The target is a nuclear transport factor 2 family protein from Alphaproteobacteria.

Target sequence: MTAKTPAGRLVTAFGDVAAMSALYAPDIEWSLPASLPFPRPMKGYDAVVAFNVAVWTENYYPDCSVTILDELGDEVASAVRFIYRARFKATGALYENEYTLFARGSAAGIAQVFEAMDSVAIIDQMGGGKVGDTFQKFLAAARPS

Starting minibinder sequence: KLTLEEIDEKTKEFRKSAYKAVRKELKKQGSDLSDEEFELTVKGITAFLTLFFKIRLIYDKYN

Predicted structure:
């Protein structure tokens, strides 16, 4: 199935940062859910591209896959619901999760991305199972004062 | 401001330190995990903390 919208084209390119970044406006902003310890938003082409590179050099092998479940909208505003599948680079373990991604387009490319997913599923699968309490305790201790 | 290369170097150093700290803390707390599950858990938590560390340095570089 060929993606019909900017959001669909973006998630189909996941793992290939050159293909992803070709879609971006220079002033792109990318936000993840507030429950995750990342800036909201990551602002600007260079910061967003470096963020994408970090994801696929530190966290995942780039041979991931996306299955689009729903695709809505047009070139100005679009959204996809999709399943993302990948292997964690640190462990080789398989990761599978359901995501929603909104994209706002502009004449220069994608200007805003809002990415949401089951954050509990990330923490559980990234930690090798249901070790949420231990992970949360360690994460809290690592936050700046 | 750090260069991307310096961020890479600091990230590698952080990963080594984080692995040791996470392993030590998880062992101290005691768990019912098998040896294999224990190692996967340590590696997974370390990977997430390392990604967070790197993205914070990237954000600070550009902001």
């Amino acid at each position: 199935m060929t993606a019909k919208t900017p959001a669909g084209r973006l998630v189909t390119a996941f793992g290939d940062v050159a293909a992803m970044s070709a879609l971006y406006a220079p002033d792109i902003e990318w936000s993840l859910p507030a429950s995750l310890p990342f800036p909201r938003p990551m602002k600007g082409y260079d910061a967003v591209v470096a963020f994408n590179v970090a994801v696929w050099t530190e966290n995942y092998y780039p041979d991931c896959s996306v299955t689009i479940l729903d695709e809505l909208g047009d070139e100005v505003a679009s959204a996809v619901r999709f399943i993302y599948r990948a292997r964690f680079k640190a462990t080789g373990a398989l990761y599978e999760n359901e995501y929603t991604l909104f994209a706002r387009g502009s004449a220069a490319g994608i200007a805003q991305v809002f990415e949401a997913m089951d954050s509990v599923a990330i923490i559980d699968q990234m930690g090798g199972g249901k070790v949420g309490d231990t992970f949360q305790k360690f994460l809290a201790a690592a936050r700046p004062s | 401001k750090l260069t991307l290369e310096e961020i890479d170097e600091k990230t590698k150093e952080f990963r080594k330190s984080a692995y040791k700290a996470v392993r030590k803390e998880l062992k101290k707390q005691g768990s019912d995990l098998s040896d294999e599950e224990f190692e996967l858990t340590v590696k997974g938590i370390t990977a997430f903390l390392t990604l967070f560390f790197k993205i914070r340095l990237i954000y600070d570089k550009y902001n």

Every structure and every effect on binding described here is a computed prediction, not a measurement.

## Round 1: Val22

The binder is changed by Val22 to Ser, and what follows is a predicted impairment of binding. Neither version docks convincingly, so contacts cannot explain the cost of a polar side chain here in the first helix. The starting sequence remains the working design.

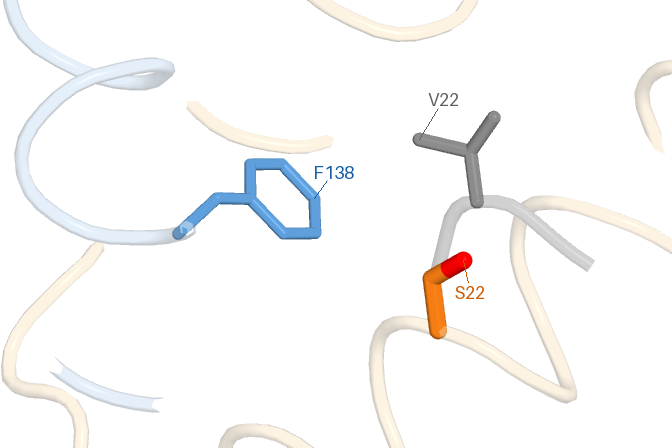
Val22 to Ser near target Phe138, with the old binder laid onto the new pose, the old side chain gray, the new one orange and the target blue. The close-ups each come from a single predicted structure, whose polar contacts are dashed; the description keeps to bonds found in a majority of the models.

## Round 2: Lys54

Lys54 to Pro is a probable impairment in the model. Proline may disrupt the binder's second helix, but there is still no reliable placement to inspect. Lysine stays.

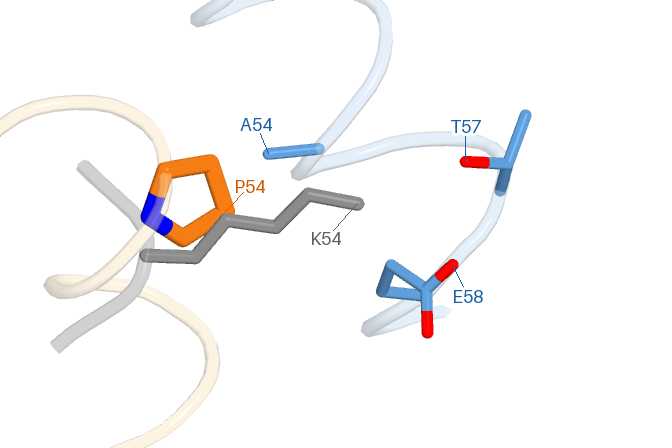
Lys54 to Pro, with target Ala54, Thr57 and Glu58.

## Round 3: Ile55

In this model, Ile55 to Thr appears to leave the binder far better at binding. It now has a defined pose, with Thr55, in the second helix, against target Phe38, Met42 and Phe51. The smaller side chain may fit this hydrophobic patch more easily, though there are no earlier contacts to compare. Thr55 enters the working design.

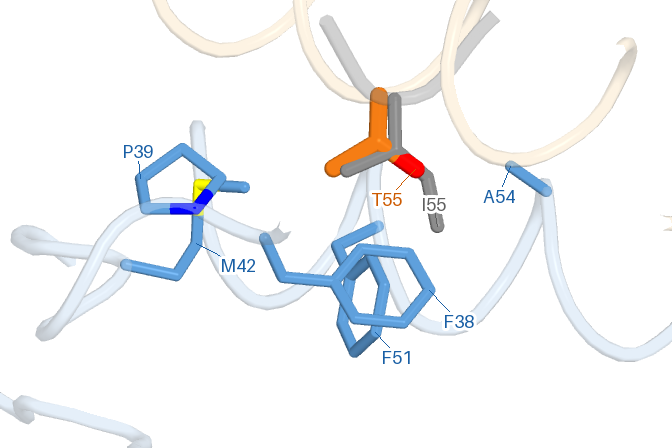
Ile55 to Thr, with target Phe38, Pro39, Met42 and Phe51.

## Round 4: Phe52

Changing Phe52 to Ile brings a predicted enhancement, and is kept. This second-helix position still lies against target Pro37 and Phe38 and adds Ala142. A turn away, binder Phe48 gains target Pro37, Phe38 and Leu139, while binder Thr41 loses target Val131. Removing one ring plausibly lets its neighbour settle in.

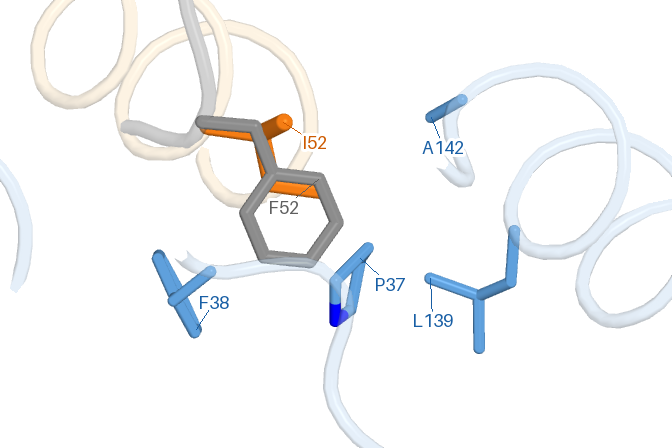
Phe52 to Ile, with target Pro37, Phe38, Leu139 and Ala142.

## Round 5: Ser31

Ser31 to Ile is predicted to be a large impairment, and is dropped. This binder loop serine has no consistent target contact, yet with isoleucine the whole pose becomes uncertain. Perhaps the turn between the helices cannot accommodate a branched hydrophobic residue.

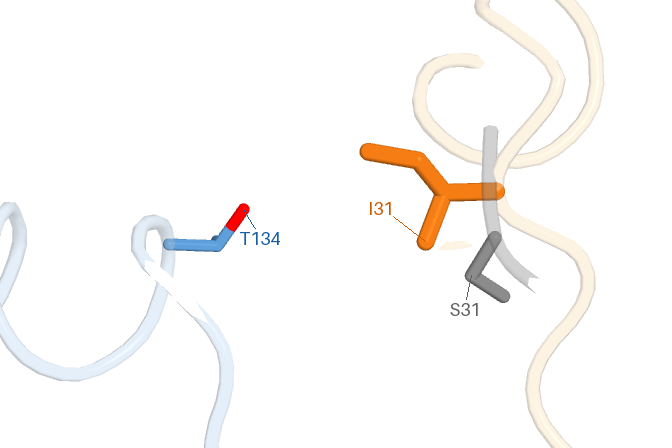
Ser31 to Ile near target Thr134, with the variant laid onto the earlier pose.

## Round 6: Tyr62

As modelled, Tyr62 to His leaves the binder far worse at binding. Either ring, at the end of the second helix, meets target Asp46 and Ala47. The losses are distant: binder Ile45 leaves target Phe138, and binder Phe48 leaves target Pro37. The smaller ring may seat the helix differently. Tyrosine stays.

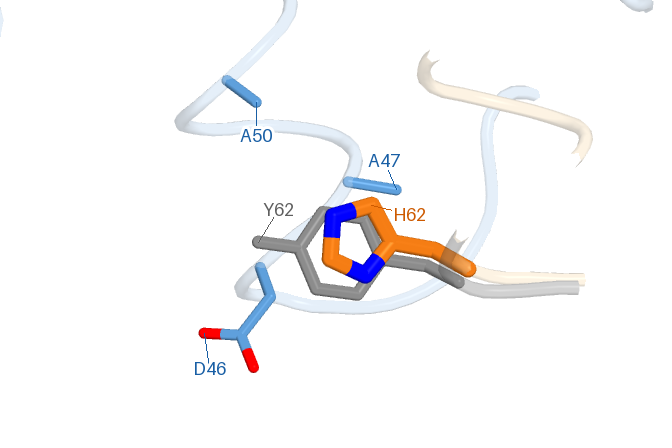
Tyr62 to His, with target Asp46, Ala47 and Ala50.

## Round 7: Leu4

The substitution Leu4 to Met has essentially no net effect on predicted binding. Early in the first helix, leucine only grazes target Ala50, whereas methionine rests against it. That gain may be offset as binder Gln29 loses target Thr134 and binder Phe48 loses target Pro37. The working design keeps leucine.

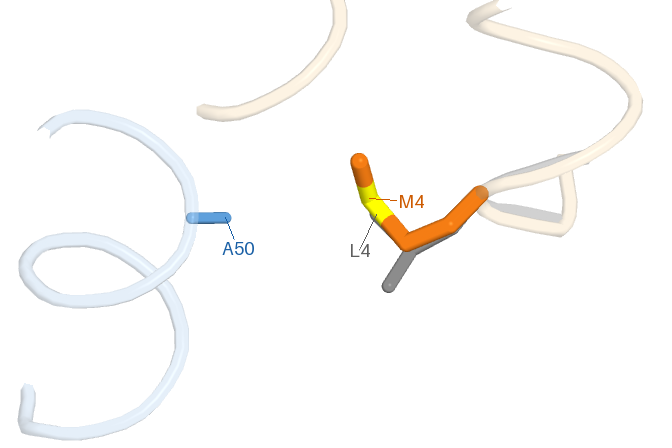
Leu4 to Met, with target Ala50.

## Round 8: Tyr59

Tyr59 to Met is a probable improvement in the model, and is carried forward. Methionine keeps this second-helix position's contacts with target Pro39 and Met42 and adds Ala47. Binder Arg56 now hydrogen-bonds to the backbone of target Pro37 and lies against Pro39. A flexible chain seems to suit this patch, even though binder Ile45 and Thr55 lose target Phe138 and Met42, respectively.

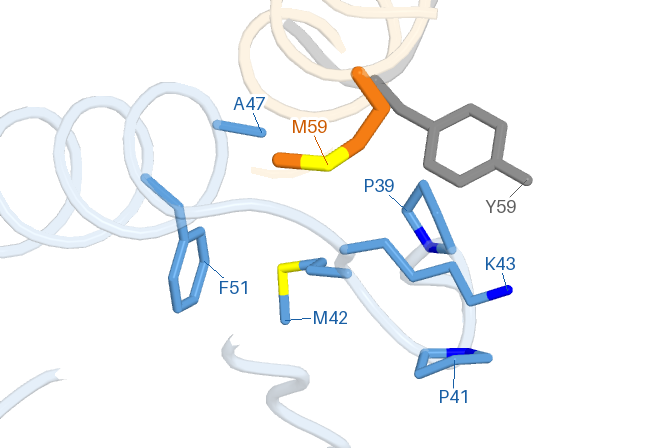
Tyr59 to Met, with target Pro39, Met42, Ala47 and Phe51.

## Round 9: Thr41

In this model, Thr41 to Phe appears to make binding far worse. Threonine, early in the second helix, sits against target Gly127 and hydrogen-bonds to its backbone. Phenylalanine cannot make that bond and meets target Thr134 instead. Its bulk probably displaces its surroundings: binder Leu26 shifts from target Thr134 to Phe138, while binder Glu25 and Ile45 lose target Phe138 and Phe135, respectively. Threonine stays.

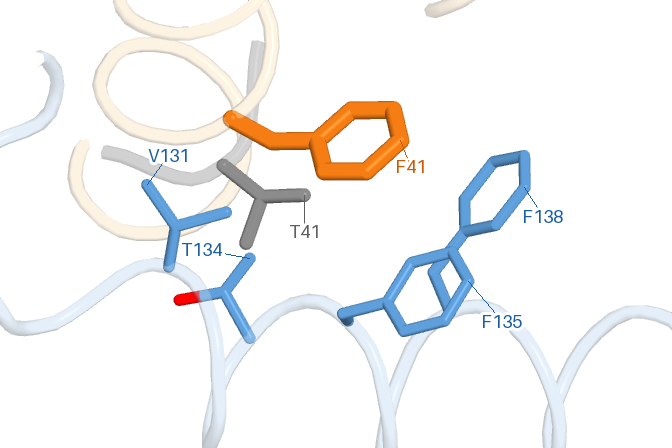
Thr41 to Phe near target Val131, Thr134, Phe135 and Phe138, with the old binder laid onto the new pose.

## Round 10: Lys54

The binder is changed by Lys54 to His, and predicted binding suffers. Both side chains contact target Ala54 and Glu58, but the salt bridge to Glu58 becomes a hydrogen bond, and binder Thr55 loses target Pro39. A mostly neutral histidine is likely a poorer partner for the carboxylate, so lysine is retained.

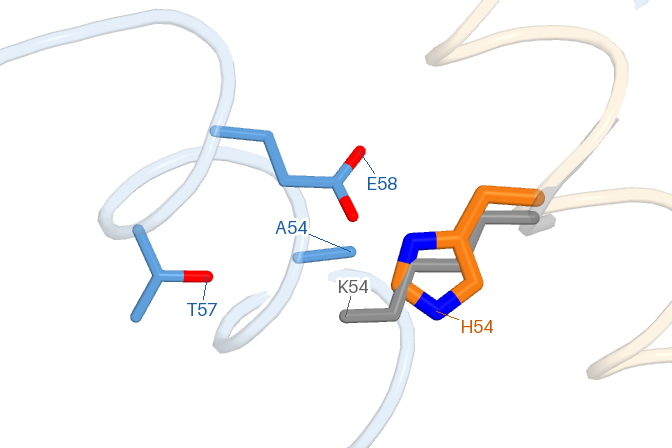
Lys54 to His, with target Ala54, Thr57 and Glu58.

## Round 11: Met59

Met59 to Leu comes out as a large computed impairment, and is discarded. Leucine holds target Pro39 and Met42 but misses Ala47. Binder Thr55 and Arg56 both lose target Pro39, and the hydrogen bond to target Pro37 goes too. Taken with the tyrosine result, this suggests the site prefers a long, unbranched chain.

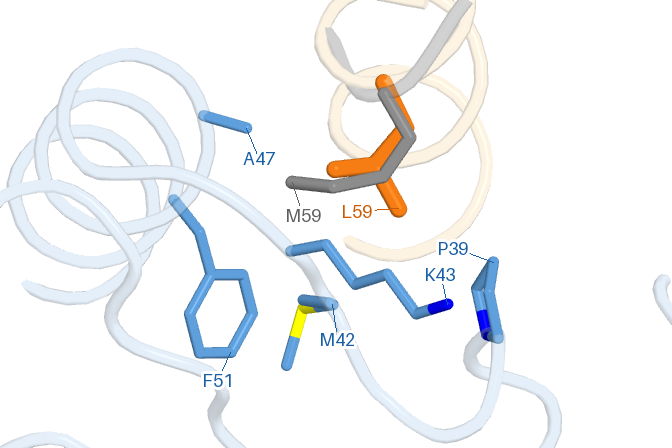
Met59 to Leu, with target Pro39, Met42, Ala47 and Phe51.

## Round 12: Gln29

As modelled, Gln29 to Glu leaves the binder better at binding, and joins the working design. At the end of the first helix, glutamate keeps the hydrogen bond to target Thr134, shifts its packing to Asp133 and hydrogen-bonds to that residue's backbone. Binder Ala21 gains target Phe138, and binder Phe48 gains target Ile122. Together these apparently outweigh placing a negative charge near the aspartate.

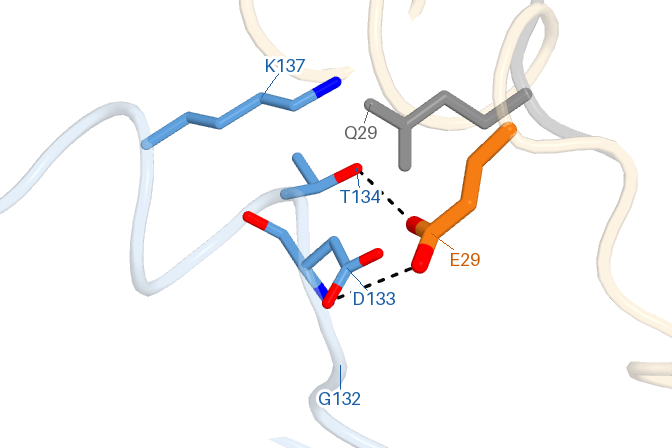
Gln29 to Glu, with target Gly132, Asp133, Thr134 and Lys137.

## Round 13: Arg15

Changing Arg15 to His leaves predicted binding about the same. This first-helix position loses its salt bridge to target Glu58, and histidine finds no lasting contact. The bridge may be dispensable because binder Lys54 also pairs with that glutamate. Arginine stays.

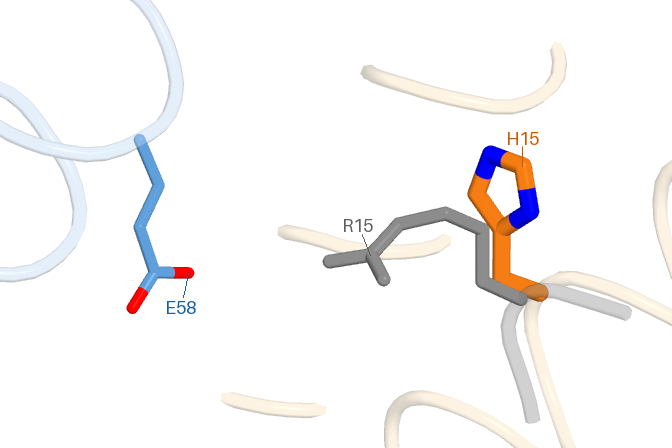
Arg15 to His, with target Glu58.

## Round 14: Thr55

Thr55 to Ile, restoring the starting residue, is a probable impairment in the model. Isoleucine keeps target Phe38 and Phe51 but loses Pro39. Although binder Arg56 gains target Phe38, binder Ala21 and Val22 leave target Phe138, and binder Glu25 loses its salt bridge to target Lys137. Extra bulk here may tilt the first helix away. Threonine is retained.

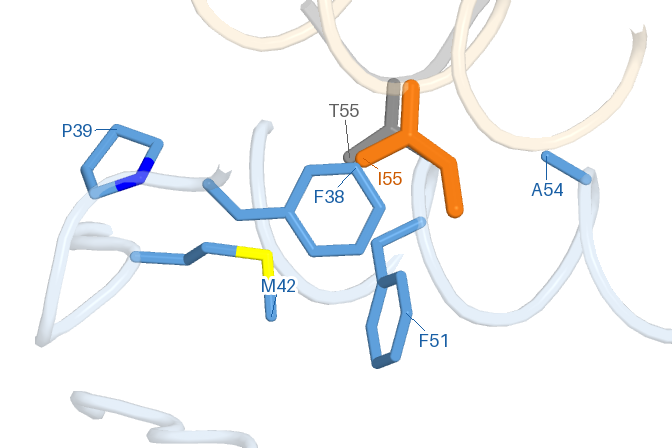
Thr55 to Ile, with target Phe38, Pro39, Met42 and Phe51.

## Round 15: Tyr62

In this model, Tyr62 to Asn appears to leave binding far worse, and is dropped. Asparagine keeps target Ala47 but loses Asp46. Binder Phe48 trades target Ile122 for Leu36, binder Glu29 loses its packing against target Asp133, and binder Arg56 picks up target Pro144. As with histidine, the distant changes suggest that tyrosine's large ring helps position the binder.

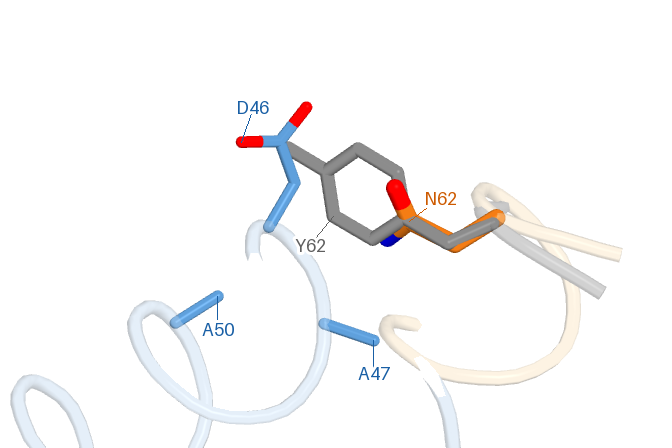
Tyr62 to Asn, with target Asp46, Ala47 and Ala50.

## Round 16: Leu51

The substitution Leu51 to Lys brings a large predicted impairment. Midway along the second helix, leucine nestles against target Phe38, Ala54, Val55 and Asn59. Lysine exchanges Ala54 and Val55 for target Phe51, and binder Glu25 gains packing against target Lys137. Burying a charge in this largely hydrophobic site is the likely cost. Leucine stays.

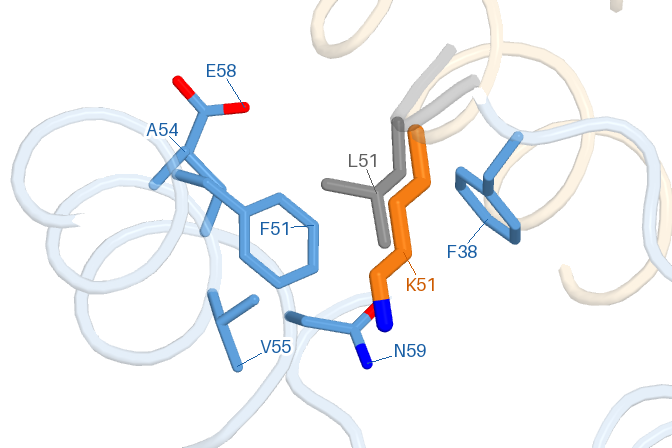
Leu51 to Lys, with target Phe38, Phe51, Ala54, Val55 and Asn59.

## What this target wants

The best design combines Ile55 to Thr, Phe52 to Ile, Tyr59 to Met and Gln29 to Glu. It is predicted to bind far better than the start, with a confidently modelled interface.

Final sequence: KLTLEEIDEKTKEFRKSAYKAVRKELKKEGSDLSDEEFELTVKGITAFLTLIFKTRLIMDKYN

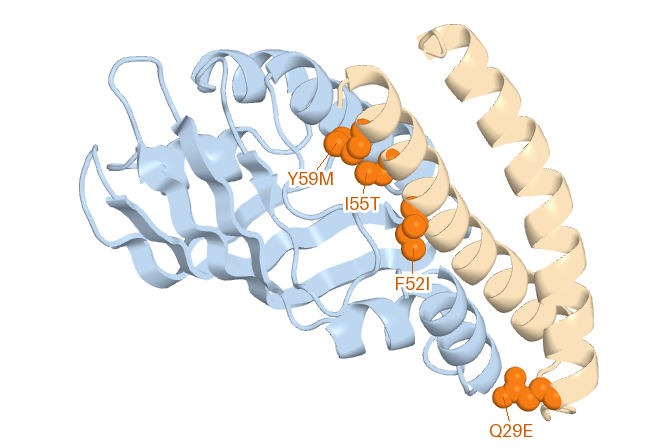
The final complex, with the target pale blue, the binder pale orange and side chains that differ from the start as orange spheres.

The predictions favor a mostly hydrophobic second helix, with binder Phe48, Leu51, Ile52 and Thr55 gathered around target Phe38. Fit seems to count for more than bulk: isoleucine is preferred to phenylalanine at 52, and threonine to isoleucine at 55. Further along, they favor flexible methionine at 59, spanning target Pro39, Met42 and Ala47, and tyrosine at 62 against target Asp46 and Ala47. On the first helix, Ala21, Val22 and Glu25 cover target Phe138.

Around this core, they favor a positive charge at binder position 54 for target Glu58, and hydrogen bonds to the target backbone from binder Glu29 and Arg56. Binder positions 4 and 15 tolerate the substitutions tried.

The predictions argue against a charge at binder position 51, an aromatic ring at 41, leucine at 59, smaller polar residues at 62 and isoleucine at loop position 31, which matters even without a steady contact of its own.